Q: The target is a HEPN domain protein from Clostridium: MVKKKELQKLSDRKLEELKKLYDARFYDSVVEQSGLVVEYGLKASICKNIKKDMYPEYGRYKIHEPEKLIDLANLRNDLELEKSNNIDFFVSWSLLSKWSVNFRYRPIGSSDEKESKEYIKALDDQIGGVHPWIRKHW

The starting nanobody, numbered sequentially along its chain, is: QVQLQESGGGLVEAGGSLRLSCLGSGLIIRFNEIGWFRQAPGKEREFVASINPSGDSTNYADSVKGRFTISRDNAKNTVYLQMSSLKPEDTAVYYCAGVIDRGDEVWGQGTQVTVSS

Predicted starting complex, target first:
Amino acid sequence: MVKKKELQKLSDRKLEELKKLYDARFYDSVVEQSGLVVEYGLKASICKNIKKDMYPEYGRYKIHEPEKLIDLANLRNDLELEKSNNIDFFVSWSLLSKWSVNFRYRPIGSSDEKESKEYIKALDDQIGGVHPWIRKHW
Amino acid sequence: QVQLQESGGGLVEAGGSLRLSCLGSGLIIRFNEIGWFRQAPGKEREFVASINPSGDSTNYADSVKGRFTISRDNAKNTVYLQMSSLKPEDTAVYYCAGVIDRGDEVWGQGTQVTVSS
Repeated sequence: MVKKKELQKLSDRKLEELKKLYDARFYDSVVEQSGLVVEYGLKASICKNIKKDMYPEYGRYKIHEPEKLIDLANLRNDLELEKSNNIDFFVSWSLLSKWSVNFRYRPIGSSDEKESKEYIKALDDQIGGVHPWIRKHW
Repeated sequence: QVQLQESGGGLVEAGGSLRLSCLGSGLIIRFNEIGWFRQAPGKEREFVASINPSGDSTNYADSVKGRFTISRDNAKNTVYLQMSSLKPEDTAVYYCAGVIDRGDEVWGQGTQVTVSS
């Protein structure tokens, strides 16, 4: 079990790790791990929503899908509002919501610099970044 | 390469209706979400409506709620925007767009909708 505060730190730290992996040209790793920034952050938001310090690792909380995590965090209305008011965020979320744990099975060399850069931008952009938005809700 | 192409725009009187179509040259199910956006002259592009791949989740800008309906027919590879009770302020170029595999943004070329008073 992981504390809410640790999930917040893991989300922030994972984003910084992705930037280092990108600089080192490990593009498959950037894309494979990009969704963990969202997963950790939304799990912290779920802790806030259910008013618990520890993330429940059982039952309906054993999920990874960004769209399902949004619903558990009770952030659906906030998400759709941001998407309608911020086209850059709409694009960023469209990319990140397709992320899957199954990306780890993609053939080696499947990701390139362009794709990796788009995932980091979708997470970290000052205007449309999903990670700054999640931080407002955890 | 997947492309999107809009059609169905035109001139219509206030209170009238139009249906826009967004036809994909590849399978549109590959998009996580397809949205309609519009841009009036001298204004920024704004969100209108969006629909998920299965068609069971839709969202609308407040300015079009109750008047516009987004739908999709995956067998015809098409997303629709049914516009009703049109107002002069709905005048814009309408675009459909989405993101496909590996982060590629795909935008159509746009279709003009003009609502006269």

A: All structures and binding effects here come from computation rather than measurement.

Q: How does G35P/R102Y compare with the starting design? The binder's Gly35, in CDR1, grazes target Phe90. Its Arg102, in CDR3, salt-bridges to target Glu115 and hydrogen-bonds to the Ser110 backbone, near the like-charged Arg106.

A: It falls short in predicted affinity, so the starting design remains the current lead. No reliable binding geometry emerges. Tyrosine cannot form the salt bridge, and proline may strain the backbone.

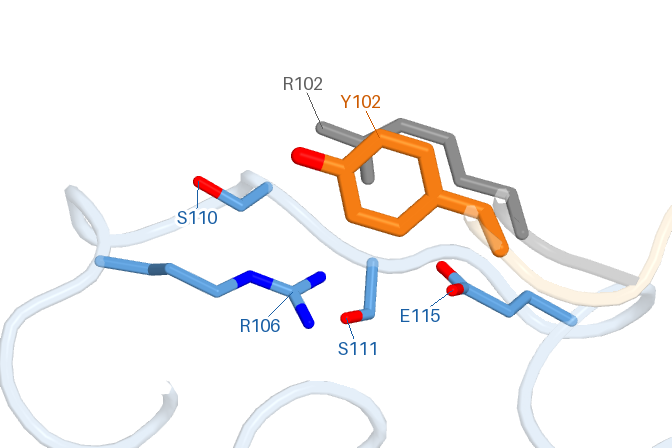
R102Y near target Arg106, Ser110 and Glu115, with the old side chain gray, the new one orange and target residues blue. These views use one predicted model apiece and draw its polar contacts as dashes; a bond that most other predictions lack is treated as absent in the text.

Q: Is binding enhanced by N32E/S50G? The binder's Asn32, in CDR1, hydrogen-bonds to target Ser97 and rests against Lys98, while its Ser50, in CDR2, meets target Phe90.

A: No, predicted binding is diminished, and the pose is uncertain. Glutamate might seem suited to a nearby lysine, but it may fit less well than asparagine, and glycine removes the side chain touching Phe90.

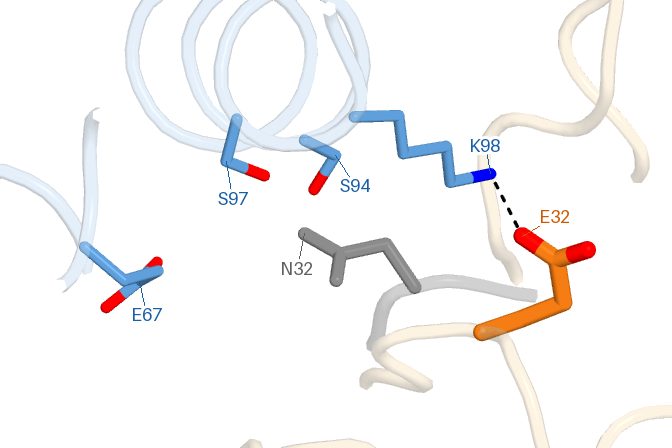
N32E near target Ser97 and Lys98.

Q: Could N32L/E105S give a tighter hold? This changes the binder's Asn32, beside target Ser97 and Lys98, and its Glu105, in CDR3, which lies against target Val91.

A: No, the modelled hold is looser, with no dependable placement. Leucine's side chain cannot hydrogen-bond, and serine may be too short to reach Val91.

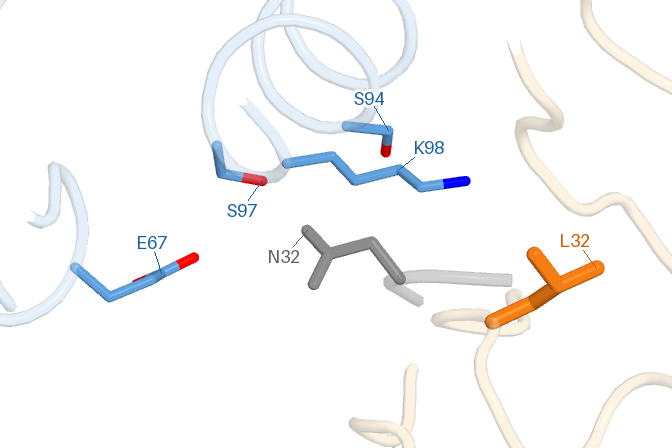
N32L, laid onto the earlier design's pose, near target Ser97 and Lys98.

Q: How does I100T compare with the current lead? The binder's Ile100, in CDR3, only brushes target Lys98.

A: It outperforms the lead in predicted affinity and is carried forward. Thr100 makes no consistent target contact, while the binder's Val99 loses touch with target Leu95 and its Arg102 keeps the Glu115 salt bridge but nestles less closely. These contacts do not explain the gain. Perhaps a smaller, polar residue suits the loop better.

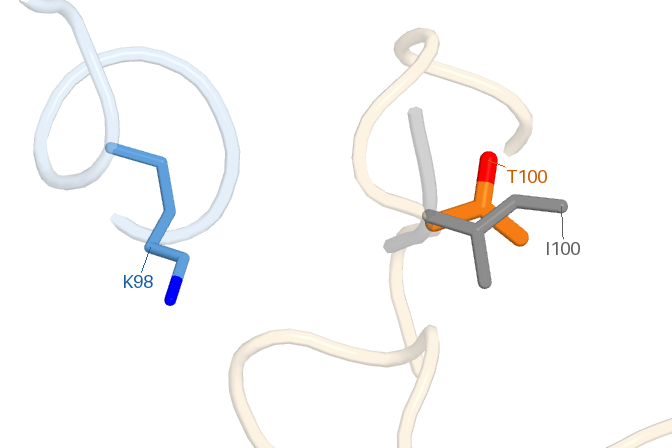
I100T near target Lys98.

Q: Is binding enhanced by G35T/S50D? The binder's Gly35 and Ser50 both adjoin target Phe90, the glycine only faintly.

A: No, predicted binding is greatly diminished, and the complex is poorly defined. Threonine may crowd the aromatic ring, and aspartate brings a charge that would be costly to bury against it.

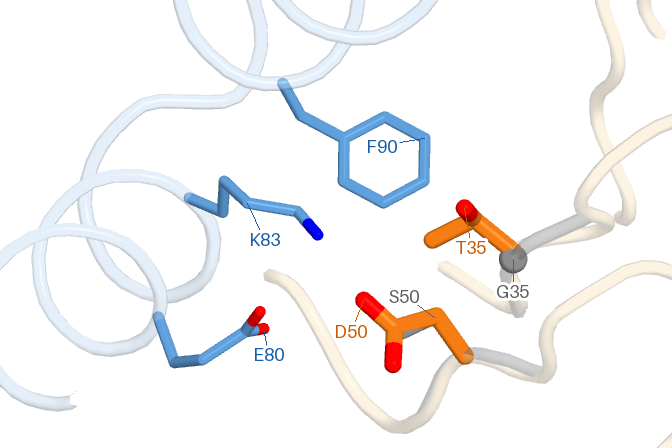
G35T/S50D, laid onto the earlier design's pose, near target Glu80, Lys83 and Phe90.

Q: Could S50V/R102N tighten the hold? The binder's Ser50 touches target Phe90, and its Arg102 pairs with target Glu115.

A: No, the computed hold is much looser, with no trustworthy pose. Valine suits an aromatic neighbor in principle but may not fit here, and asparagine lacks arginine's reach and charge. Either could be responsible.

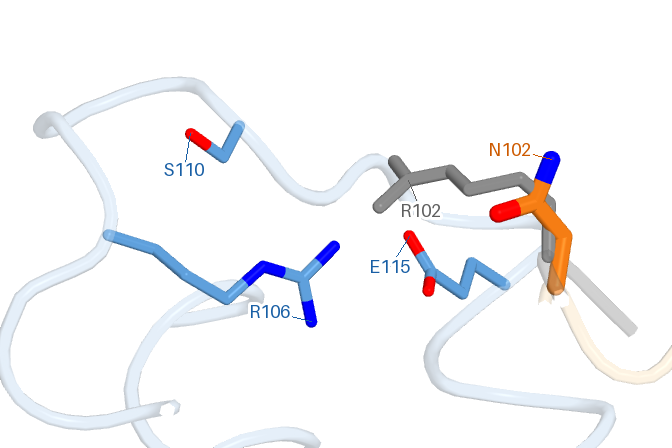
R102N, laid onto the earlier design's pose, near target Arg106, Ser110 and Glu115.

Q: How does F31N/E33T compare? In the binder's CDR1, Phe31 has no lasting target contact. Its Glu33 lies against target Phe90 and salt-bridges to Lys83, close to the like-charged Glu80.

A: It surpasses the current lead in predicted affinity and takes its place. Asn31 skims target Lys98, and Thr33 keeps the Phe90 contact without the salt bridge. The binder's Val99 regains target Leu95, and its Thr100 gains a backbone hydrogen bond with Lys98. The loops may settle better, though neither replacement can be credited separately.

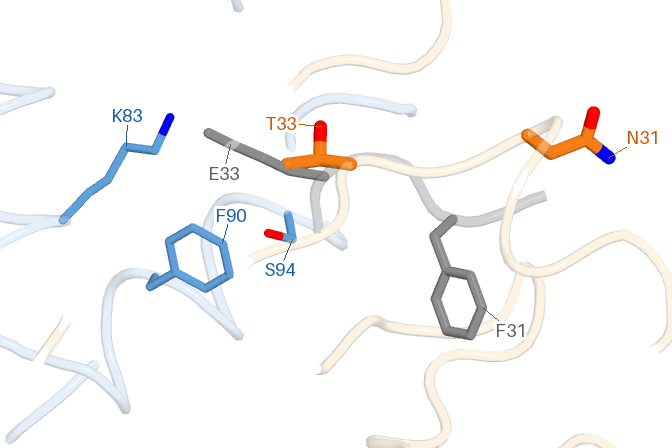
F31N/E33T near target Lys83, Phe90 and Ser94.

Q: Is binding enhanced by N32V/V99S? The binder's Asn32 now hydrogen-bonds to target Lys98. Its Val99, in CDR3, sits against target Val91, Ser94 and Leu95 and has a backbone hydrogen bond with Lys98.

A: No, predicted binding drops sharply, and the placement is unresolved. The likely trouble is a double mismatch: a nonpolar residue where a hydrogen bond forms, and a small polar one against a largely hydrophobic patch of helix.

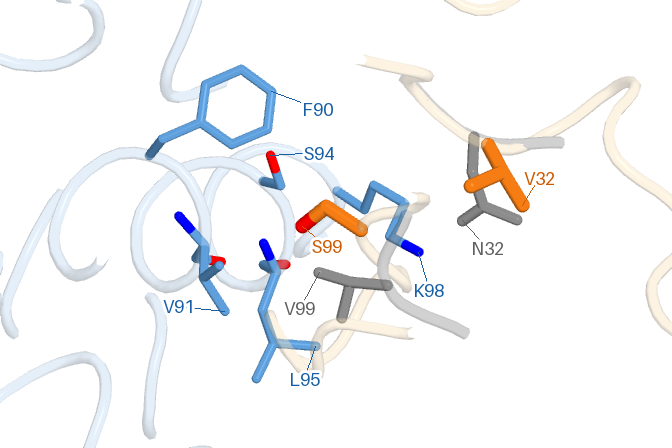
N32V/V99S, laid onto the earlier design's pose, near target Val91, Ser94, Leu95 and Lys98.

Q: Could S50G/D101E give a tighter hold? The binder's Ser50 meets target Phe90, and its Asp101, in CDR3, salt-bridges to target Lys98.

A: No, the modelled hold is far looser, and no clear pose emerges. Glutamate keeps the charge, but its extra length may misplace it. Glycine at 50, shared with an earlier losing design, could equally be the cause.

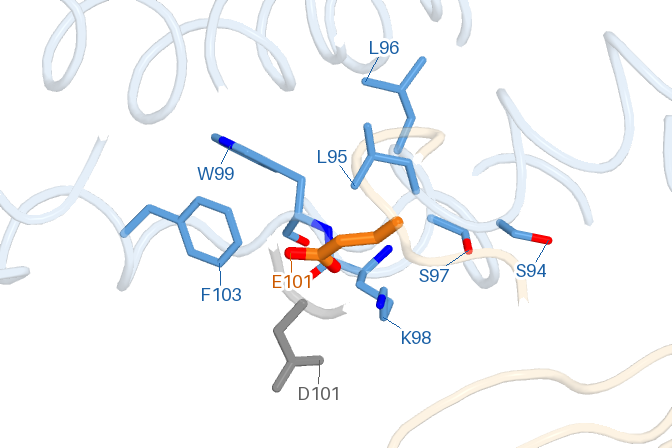
D101E, laid onto the earlier design's pose, near target Ser94, Leu95 and Lys98.

Q: How does G35K/T100A compare? The binder's Gly35 lightly touches target Phe90, and its Thr100 has the backbone hydrogen bond with target Lys98.

A: It falls far short of the current lead in predicted affinity, without a credible pose. Alanine could still form a backbone bond, so suspicion falls more on the long, charged lysine beside Phe90, although the effects are not separated.

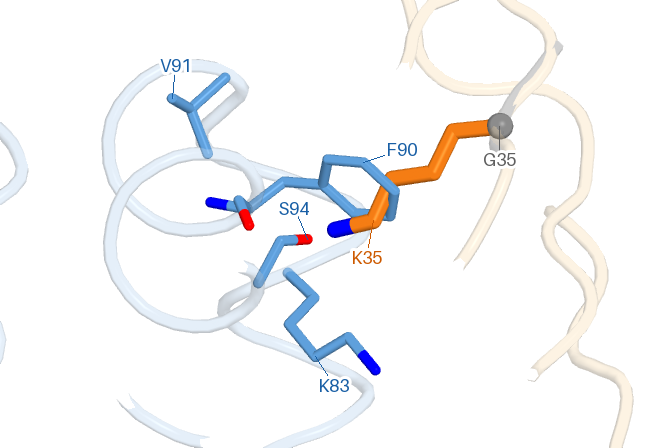
G35K, laid onto the earlier design's pose, near target Lys83, Phe90 and Val91.

Q: Is binding enhanced by G35I/R102L? The binder's Gly35 borders target Phe90, and its Arg102 both leans on and salt-bridges to target Glu115.

A: No, computed binding is much diminished, and the geometry is uncertain. Leucine offers Glu115 no countercharge, and isoleucine may overfill the space at 35. Every replacement so far at these positions accompanies a loss, though always alongside another change.

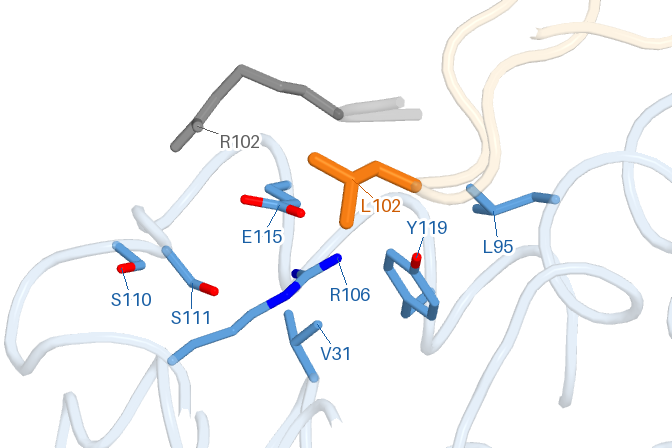
R102L, laid onto the earlier design's pose, near target Arg106, Ser110 and Glu115.

Q: Could N59S/D101N tighten the hold? The binder's Asn59, in CDR2, touches and hydrogen-bonds to target Glu80, while its Asp101 pairs with target Lys98.

A: No, the predicted hold is looser. Ser59 preserves both kinds of contact with Glu80, but Asn101 offers Lys98 a neutral hydrogen bond in place of the salt bridge. The lost charge is the likelier explanation.

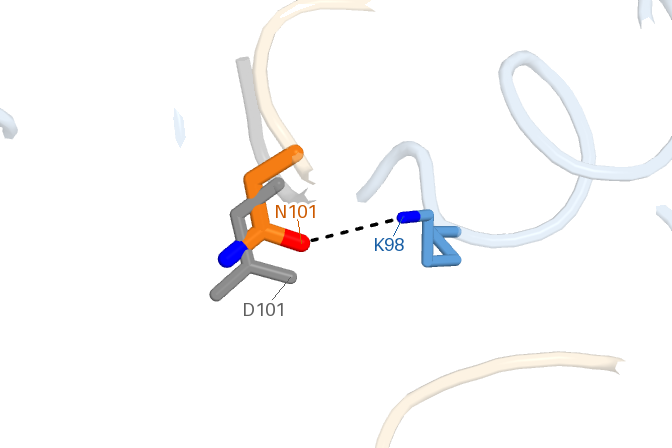
D101N near target Lys98.

Q: How does T33S compare? The binder's Thr33 rests against target Phe90.

A: It falls well short of the current lead in predicted affinity, and its pose becomes unreliable. Serine lacks only threonine's methyl group, which suggests that position 33 needs enough carbon to cover part of the ring.

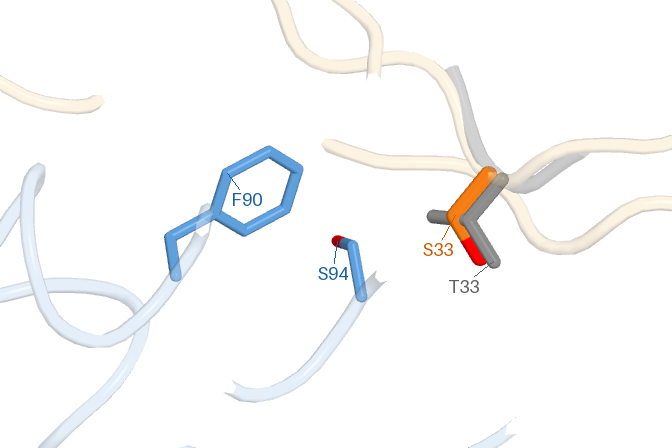
T33S near target Phe90 and Ser94.

Q: Is binding enhanced by T33E/S57R? The binder's Thr33 contacts target Phe90, while its Ser57, in CDR2, has no persistent partner on the target.

A: Yes, predicted binding is greatly enhanced, and this becomes the current lead. The restored Glu33 lies against Phe90 and salt-bridges to target Lys83, despite nearby Glu80. Arg57 rests against target Arg76, although both are positive. The binder's Asp101 gains a backbone hydrogen bond with target Tyr119, while its Thr100 loses the one with Lys98. The salt bridge and the broader contact may both contribute.

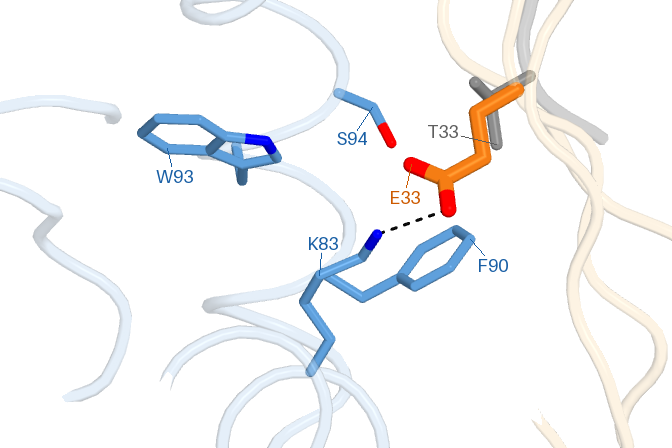
T33E near target Lys83, Phe90 and Ser94.

Q: Could R57S give a tighter hold? The binder's Arg57 lies against the like-charged target Arg76.

A: No, the modelled hold is looser, so Arg57 stays. Ser57 makes no stable target contact, and the bond between the binder's Asp101 and target Tyr119 disappears. This isolates a contribution from Arg57. Arginines can stack their flat ends together, and nearby acidic target residues may offset the repulsion.

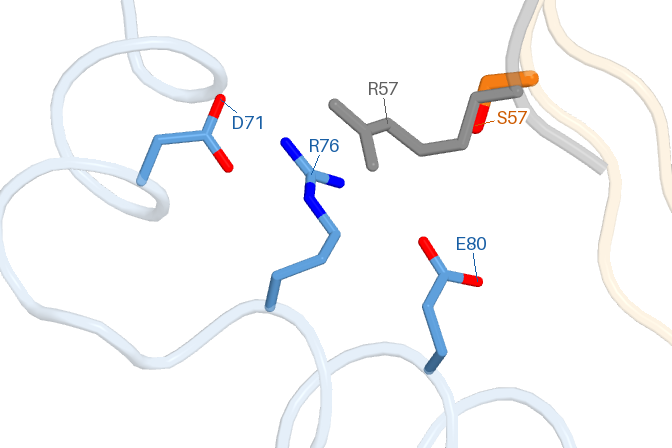
R57S near target Asp71, Arg76 and Glu80.

Q: Which design is best overall?

A: The one carrying F31N/S57R/I100T, with its original Glu33 restored. It is predicted to bind far better than the start, with a confidently modelled interface.

Its sequence is: QVQLQESGGGLVEAGGSLRLSCLGSGLIIRNNEIGWFRQAPGKEREFVASINPSGDRTNYADSVKGRFTISRDNAKNTVYLQMSSLKPEDTAVYYCAGVTDRGDEVWGQGTQVTVSS

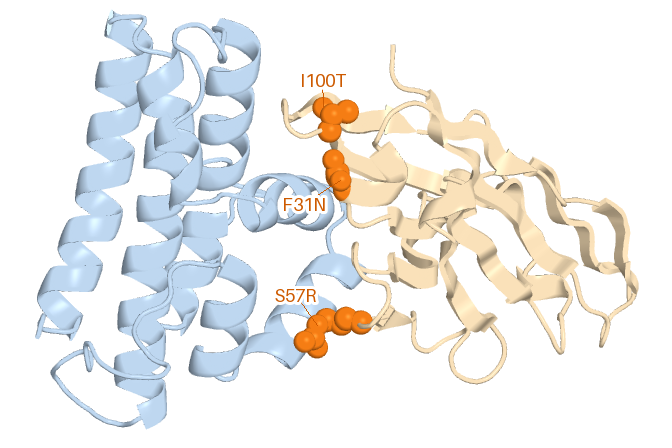
The final complex, with the target pale blue, the binder pale orange and side chains that differ from the start as orange spheres.

Q: What does this target want from a binder?

A: The predictions favor covering the hydrophobic helical face formed by target Ile87, Phe90, Val91 and Leu95. The binder does this with Val99, Glu105 and the framework residues Phe37, Arg45, Phe47 and Trp107, although those framework positions are never varied. Around target Phe90, the models prefer the small Gly35 and Ser50, with glutamate or threonine at 33.

At the edges, they favor binder charges that pair with the target's: Glu33 with Lys83, Asp101 with Lys98, Arg102 with Asp112 and Glu115, and the unvaried Asp104 with Lys114. The binder's Asn32 and Asn59 add hydrogen bonds to target Lys98 and Glu80. Arginine beats serine at 57 despite its like-charged neighbor, and threonine beats isoleucine at 100.

The predictions disfavor serine at 33 and, less certainly because these changes come in pairs, enlarging Gly35, replacing Asn32 or Ser50, making Val99 polar, lengthening Asp101, or removing the charge at 101 or 102.